Nanobody design against Primosomal protein I

The target was Primosomal protein I from Enterobacterales: MARIRTIKPEFWTDEDMAEVSEPACLLAIGLLNYADDEGYFNANPKLIKAAVFPIREPSVPIPVLIRELSNCGYLSMFSTPDGKHFGVITNFLKHQVVNKPKESKIKGLPIVPYEYGTDTVQVPLGMDQGSGK

The starting nanobody, numbered sequentially along its chain, was: QVQLVESGGGSVQPGESLRLSCQASGRSVSTFTMAWYRQAPGKQRELVARILRSGSTYYGDSAWGRFTISRDNTRNTVYLQMTSLNVEDTAVYYCNGYAVRQDPTYELEDYWGRGTQVTVSS

The predicted pose of the binder on its target:
């Protein structure tokens, strides 16, 4: 459910946000409209695409953009034991004025930590097992 | 070509300290978001610590208060100082360098080291 949200001037002067790509910055703004009143959202890339980029094709894959935003502290990512992925916008309520906020249906879910975009990377086997180098 | 090489792993007893090093070549560590991740057998890879290009640091829940990430640009090295180690810290620890270039193609740069084993046992 998309909501009208605000962008405080501090968004533009945050040095950690200055490290993300421009497409990631655009996604950060769009996630404000996509997230629920407590800042939680379903991190399925197809749902994010439908909500934030329904017309344009982003030049960078959405999982890469999500990882940029998680790396800089804008998002915290997690999953549920059934393997679904979710996120929350850090300090959402500190930066948004929400009248009559609805309770998040995601906030109470059982969670496991999840680092978005890193679960498929395998470390090559080292012949020296990493010692002595 | 960018390479990341971890060192400093080993076997220690509970309560001891260990310092991991990640030395980069090919590019300056200052051009990446640098991080330490770890993976124990049968578990998913998890964030331990991250240091942004700005110097801001973030820690995973399991590391908070016990581990410190730092960066030495002159040695092109990122460190993880681990204290008060316990058995649950046993894992392979990986160095990661991550960036998306701003211009013109937003190319993904995602480099990983081979990892270094940390074993905490009595």
């Amino acid at each position: 459910m998309a909501r009208i949200r605000t962008i405080k001037p501090e968004f533009w002067t945050d040095e950690d946000m200055a490290e993300v790509s421009e497409p990631a910055c655009l996604l950060a703004i769009g996630l404000l409209n996509y997230a629920d009143d407590e800042g939680y959202f379903n991190a399925n890339p197809k749902l994010i695409k439908a909500a934030v980029f329904p017309i344009r094709e982003p030049s960078v894959p959405i999982p890469v953009l999500i990882r940029e935003l998680s790396n800089c502290g804008y998002l915290s990512m997690f999953s549920t034991p059934d393997g679904k992925h979710f996120g929350v916008i850090t300090n959402f309520l500190k930066h948004q004025v929400v009248n009559k906020p609805k309770e998040s249906k995601i906030k109470g879910l059982p969670i496991v930590p999840y680092e978005y975009g890193t679960d498929t990377v395998q470390v090559p086997l080292g012949m020296d097992q990493g010692s002595g180098k | 070509q960018v390479q990341l090489v971890e060192s400093g792993g080993g076997s220690v007893q509970p309560g001891e300290s260990l310092r991991l090093s990640c030395q980069a070549s090919g590019r300056s560590v200052s051009t990446f978001t640098m991080a330490w991740y770890r993976q124990a057998p049968g578990k998913q890879r998890e964030l331990v610590a991250r240091i942004l290009r700005s110097g801001s640091t973030y820690y995973g829940d399991s590391a908070w208060g016990r581990f410190t990430i730092s960066r030495d640009n002159t040695r092109n090295t990122v460190y993880l100082q681990m204290t008060s180690l316990n058995v649950e810290d046993t894992a392979v620890y990986y160095c990661n360098g991550y960036a998306v270039r701003q211009d013109p193609t937003y190319e993904l740069e995602d480099y990983w080291g081979r990892g270094t084993q940390v074993t905490v046992s009595s």

All structures and binding effects here were computed, not measured.

Step 1. D110W was predicted to bind far worse than the starting design, which remained the reference. In CDR3, D110 had formed a salt bridge with target R67, and the variant could not be docked reliably. A bulky, neutral indole probably could not replace that charge pairing.

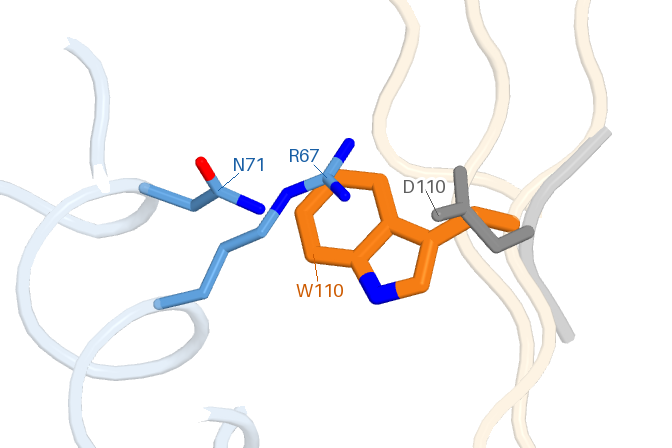
D110W overlaid on the earlier pose near target R67 and N71, with the old side chain gray, the new one orange and target residues blue. Here and below, any dashes link polar atoms that lie close in one sampled model; only those that persist from model to model count as bonds in the text.

Step 2. F32Y came out ahead in the prediction and became the reference. Neither ring at this CDR1 position touched the target consistently. The nanobody shifted, and its R50 lost a hydrogen bond to the target S70 backbone. The contacts did not explain the gain.

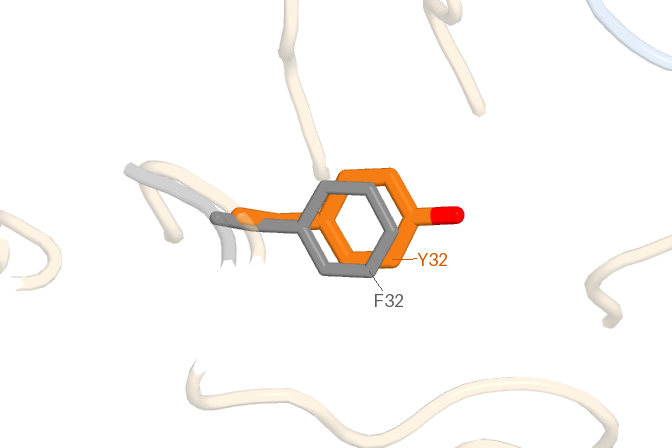
F32Y, with no target residue close enough to draw.

Step 3. R50V+D110H underperformed the reference by a wide margin in silico and was dropped. R50 in CDR2 had lain against target N71, hydrogen-bonded to it and paired with target E115. No dependable complex emerged, plausibly because both that salt bridge and the one from D110 were removed.

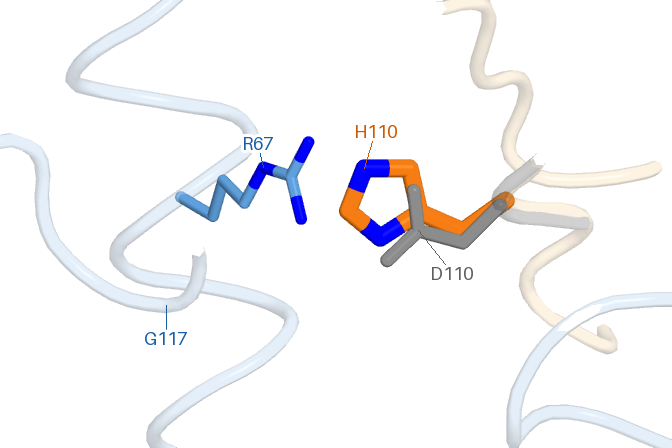
D110H overlaid on the earlier pose, with target R67 and G117.

Step 4. R50L+E107S+Y111S was computed to be highly unfavorable and was discarded. In CDR3, E107 had made no lasting contact and Y111 had only grazed target D128 and Q129. The binding mode became uncertain. Losing R50's polar contacts was the likeliest cause, though that swap was not isolated.

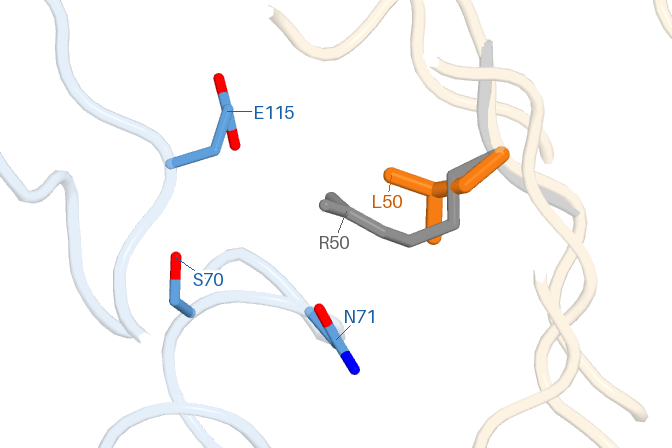
R50L overlaid on the earlier pose, with target S70, N71 and E115.

Step 5. Y106R came out far behind in the prediction, so the tyrosine stayed. Its ring in CDR3 had rested on target S21, P23 and V60, whereas the arginine variant found no convincing placement. This largely nonpolar patch seemed to suit a flat ring better than a flexible, charged chain.

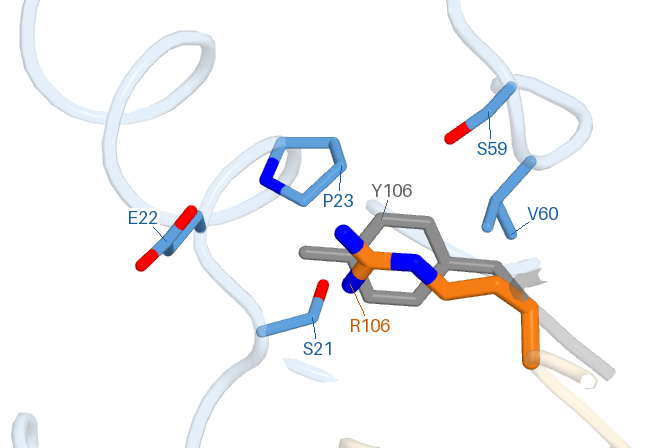
Y106R with target S21, E22, P23, S59 and V60.

Step 6. L52F+L108Q was predicted to bind much worse and was not kept. L52 in CDR2 had fitted against target D16 and C72, and L108 in CDR3 against target V64. The variant could not be positioned with confidence. Crowding by phenylalanine or a polar amide beside the valine could have been responsible.

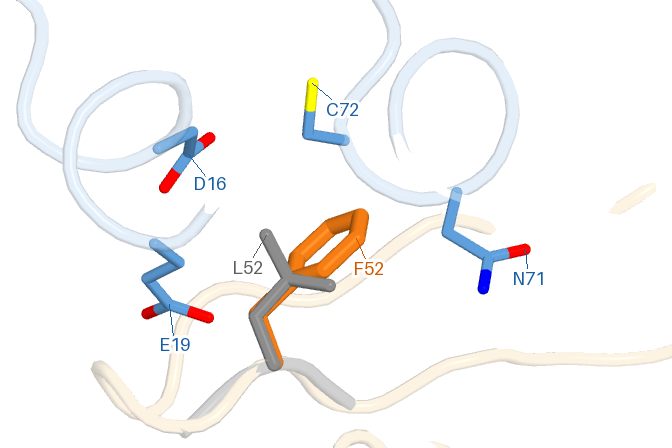
L52F overlaid on the earlier pose, with target D16, E19, N71 and C72.

Step 7. S54H+S56R outperformed the reference in silico and replaced it. Both CDR2 serines had hydrogen-bonded to target D16, and S54 also to target E19. H54 kept the D16 bond and the backbone bond to E19, gave up the side-chain bond to E19, and lay against target E15, D16 and E19. R56 met D16 in a salt bridge. Broader coverage and a positive charge probably suited this acidic helix, though the swaps' shares were not separable.

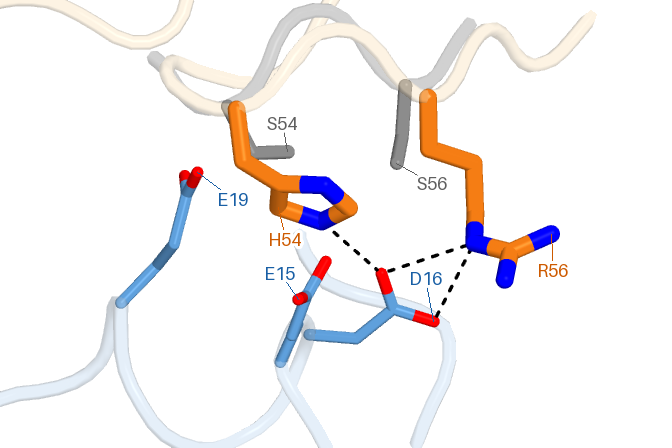
S54H+S56R with target E15, D16 and E19.

Step 8. Y58F+Y98F+T105P was computed to be favorable and was carried forward as the reference. In CDR2, F58 still covered target C72 and G73, without the tyrosine's hydrogen bond to the C72 backbone. In CDR3, F98 lost the bond to the target V64 backbone but now lay along target E68 as well as R67. Position 105 stayed clear of the target. Elsewhere, Y106 gained a hydrogen bond to target E22 and the R50 salt bridge seen earlier was present again, while L47 lost a backbone bond to target E115 and L52 left target D16. Both hydroxyls appeared dispensable, but no single swap could be credited.

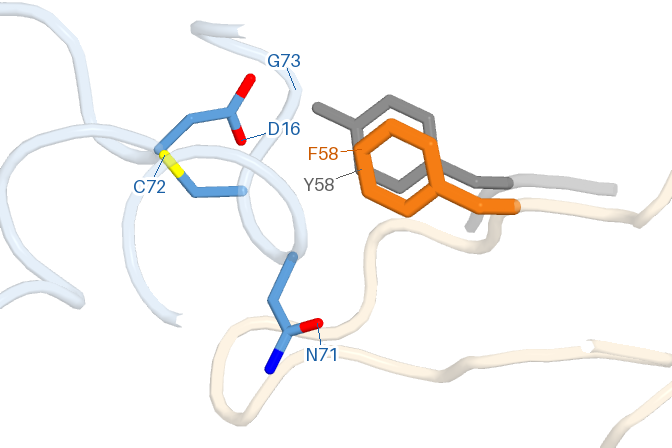
Y58F with target D16, N71, C72 and G73.

Step 9. R50F+D110Y fell far behind in the prediction and was set aside. Aromatic rings replaced the charged partners of target E115 and R67, and no trustworthy complex resulted. As in step 3, the missing salt bridges were a likely cause.

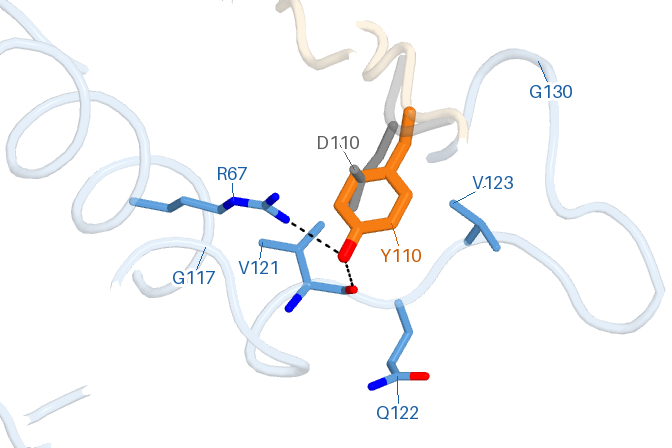
D110Y with target R67, G117, V121, Q122, V123 and G130.

Step 10. H54K+R56Y+F58Y was predicted to bind far worse, leaving the reference unchanged. K54 touched target E15 and E19 and bonded to the E15 backbone, but lacked histidine's hydrogen bonds to target D16 and E19. Y56 only brushed D16, with no salt bridge. Y58 bonded to D16 and the target C72 backbone, while the nanobody moved and L52 slipped off C72. Moving the positive charge from 56 to 54 apparently did not preserve the fit.

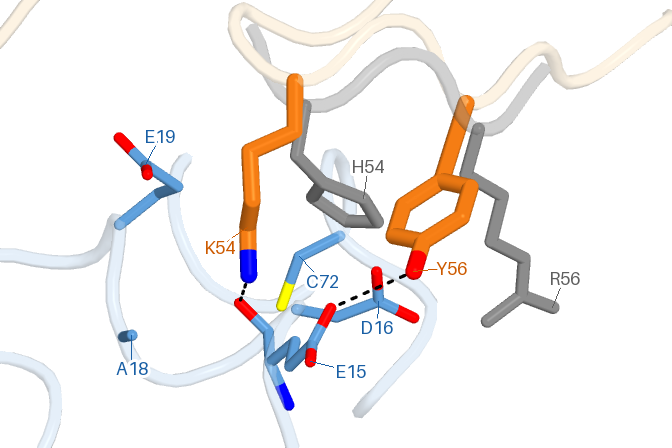
H54K+R56Y with target E15, D16, A18, E19 and C72.

Step 11. L52K underperformed heavily in silico and was rejected. Leucine had sat against target E19 and C72; lysine formed a salt bridge with target D16 and a hydrogen bond to the C72 backbone. However, the nanobody settled differently, loosening R56 from D16, F58 from C72 and V100 from target S21. The new polar contacts seemed to come at the expense of the surrounding packing.

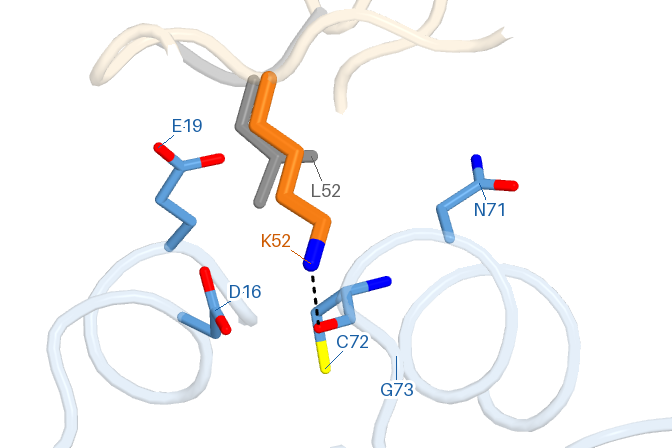
L52K with target D16, E19, N71, C72 and G73.

Step 12. H54Y came out about level in the prediction, and histidine was retained. Tyrosine preserved the hydrogen bonds to target D16 and E19 and still lay against E15 and E19, though no longer against D16. Either polar ring appeared to serve.

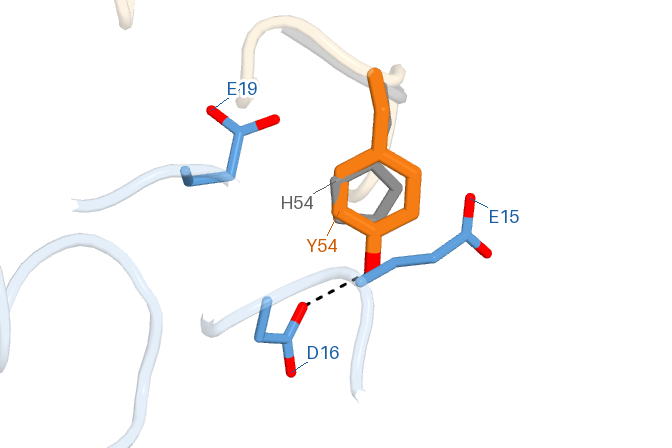
H54Y with target E15, D16 and E19.

Step 13. T33N+R50H+L52N was computed to be strongly unfavorable and was abandoned. N33 in CDR1 leaned on target N71, which threonine had hardly reached. H50 bonded to the N71 backbone but made no salt bridge with target E115. N52 exchanged leucine's packing for a hydrogen bond to target D16. The complex rearranged, costing R53 and H54 their backbone bonds to target E19 and H54 its bond to D16, which suggested that the CDR2 contacts depended on one another.

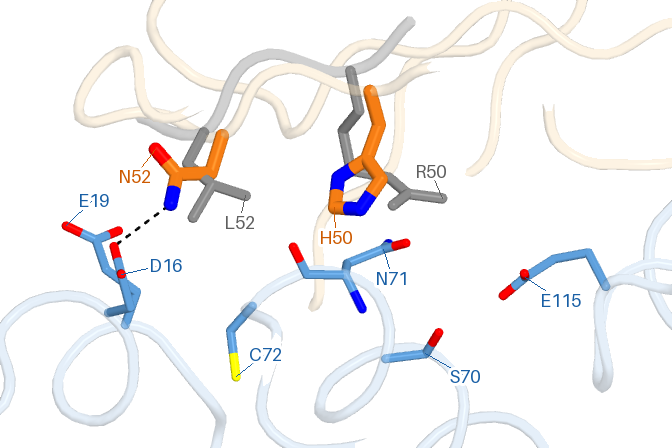
R50H+L52N with target D16, E19, S70, N71, C72 and E115.

Step 14. F98V+V100S+D110E was predicted to bind worse and was not adopted. Within CDR3, E110 maintained the salt bridge with target R67 and S100 hydrogen-bonded to target E68, but V98 scarcely reached R67. N96 lost its bond to R67 and R53 its bond to the target E19 backbone, although T33 and Q102 gained bonds to target E19 and V20, respectively. Loss of the ring at 98 may have contributed.

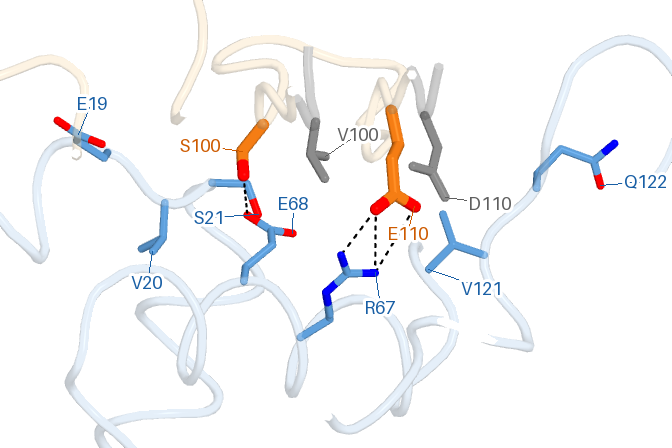
V100S+D110E with target E19, V20, S21, R67, E68, V121 and Q122.

Step 15. F98L came out behind in the prediction, so phenylalanine remained. Leucine touched target R67 but not E68. As the nanobody repositioned, Q102 bonded to the backbone of target A18 and V20, but Y106 left target S21 and D103 approached the like-charged target E22. A ring probably spanned the R67 and E68 side chains better than a branched chain could.

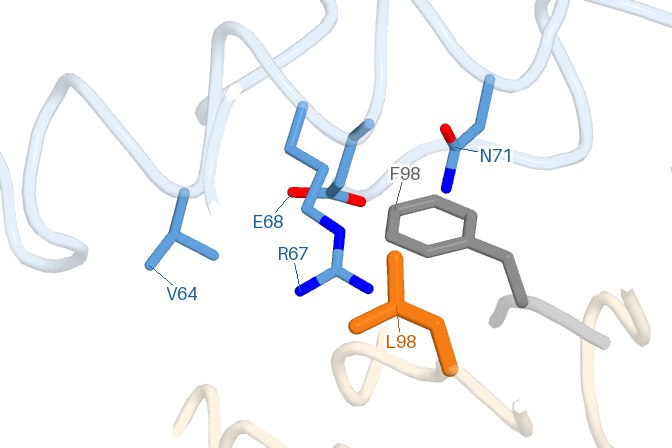
F98L with target V64, R67, E68 and N71.

The best design was the reference from step 8, carrying F32Y+S54H+S56R+Y58F+Y98F+T105P. It was predicted to bind far better than the start, with a confidently modelled interface.

Its sequence was: QVQLVESGGGSVQPGESLRLSCQASGRSVSTYTMAWYRQAPGKQRELVARILRHGRTFYGDSAWGRFTISRDNTRNTVYLQMTSLNVEDTAVYYCNGFAVRQDPPYELEDYWGRGTQVTVSS

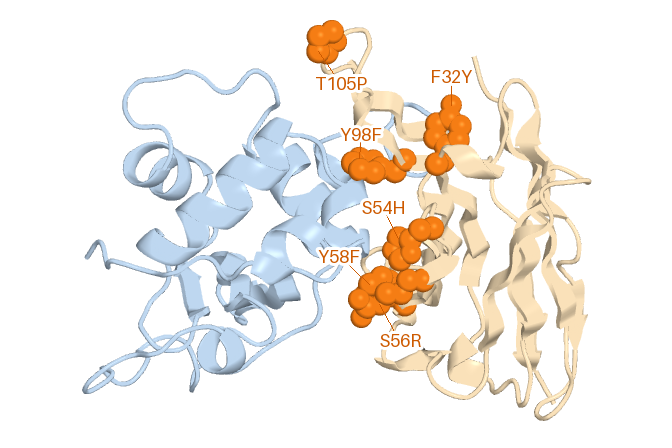
The final complex, with the target pale blue, the nanobody pale orange and side chains that differ from the start as orange spheres.

Against the target's acidic E15, D16 and E19, the predictions favored a CDR2 with arginines at 53 and 56 and histidine or tyrosine at 54, with L52 and F58 covering target C72. They favored opposite charges across the interface, R50 facing target E115 and an acid at 110 facing target R67, although R50 was never changed alone. In CDR3, the preferred design placed an aromatic ring at 98 over target R67 and E68, Y106 on target P23 and V60, and L108 on target V64. Tyrosine at 32 was favored without direct contact. The predictions argued against removing the charge at 50 or 110, putting a positive charge at 52 or 106, shrinking the ring at 98, and adding polar contacts that disturb neighboring packing.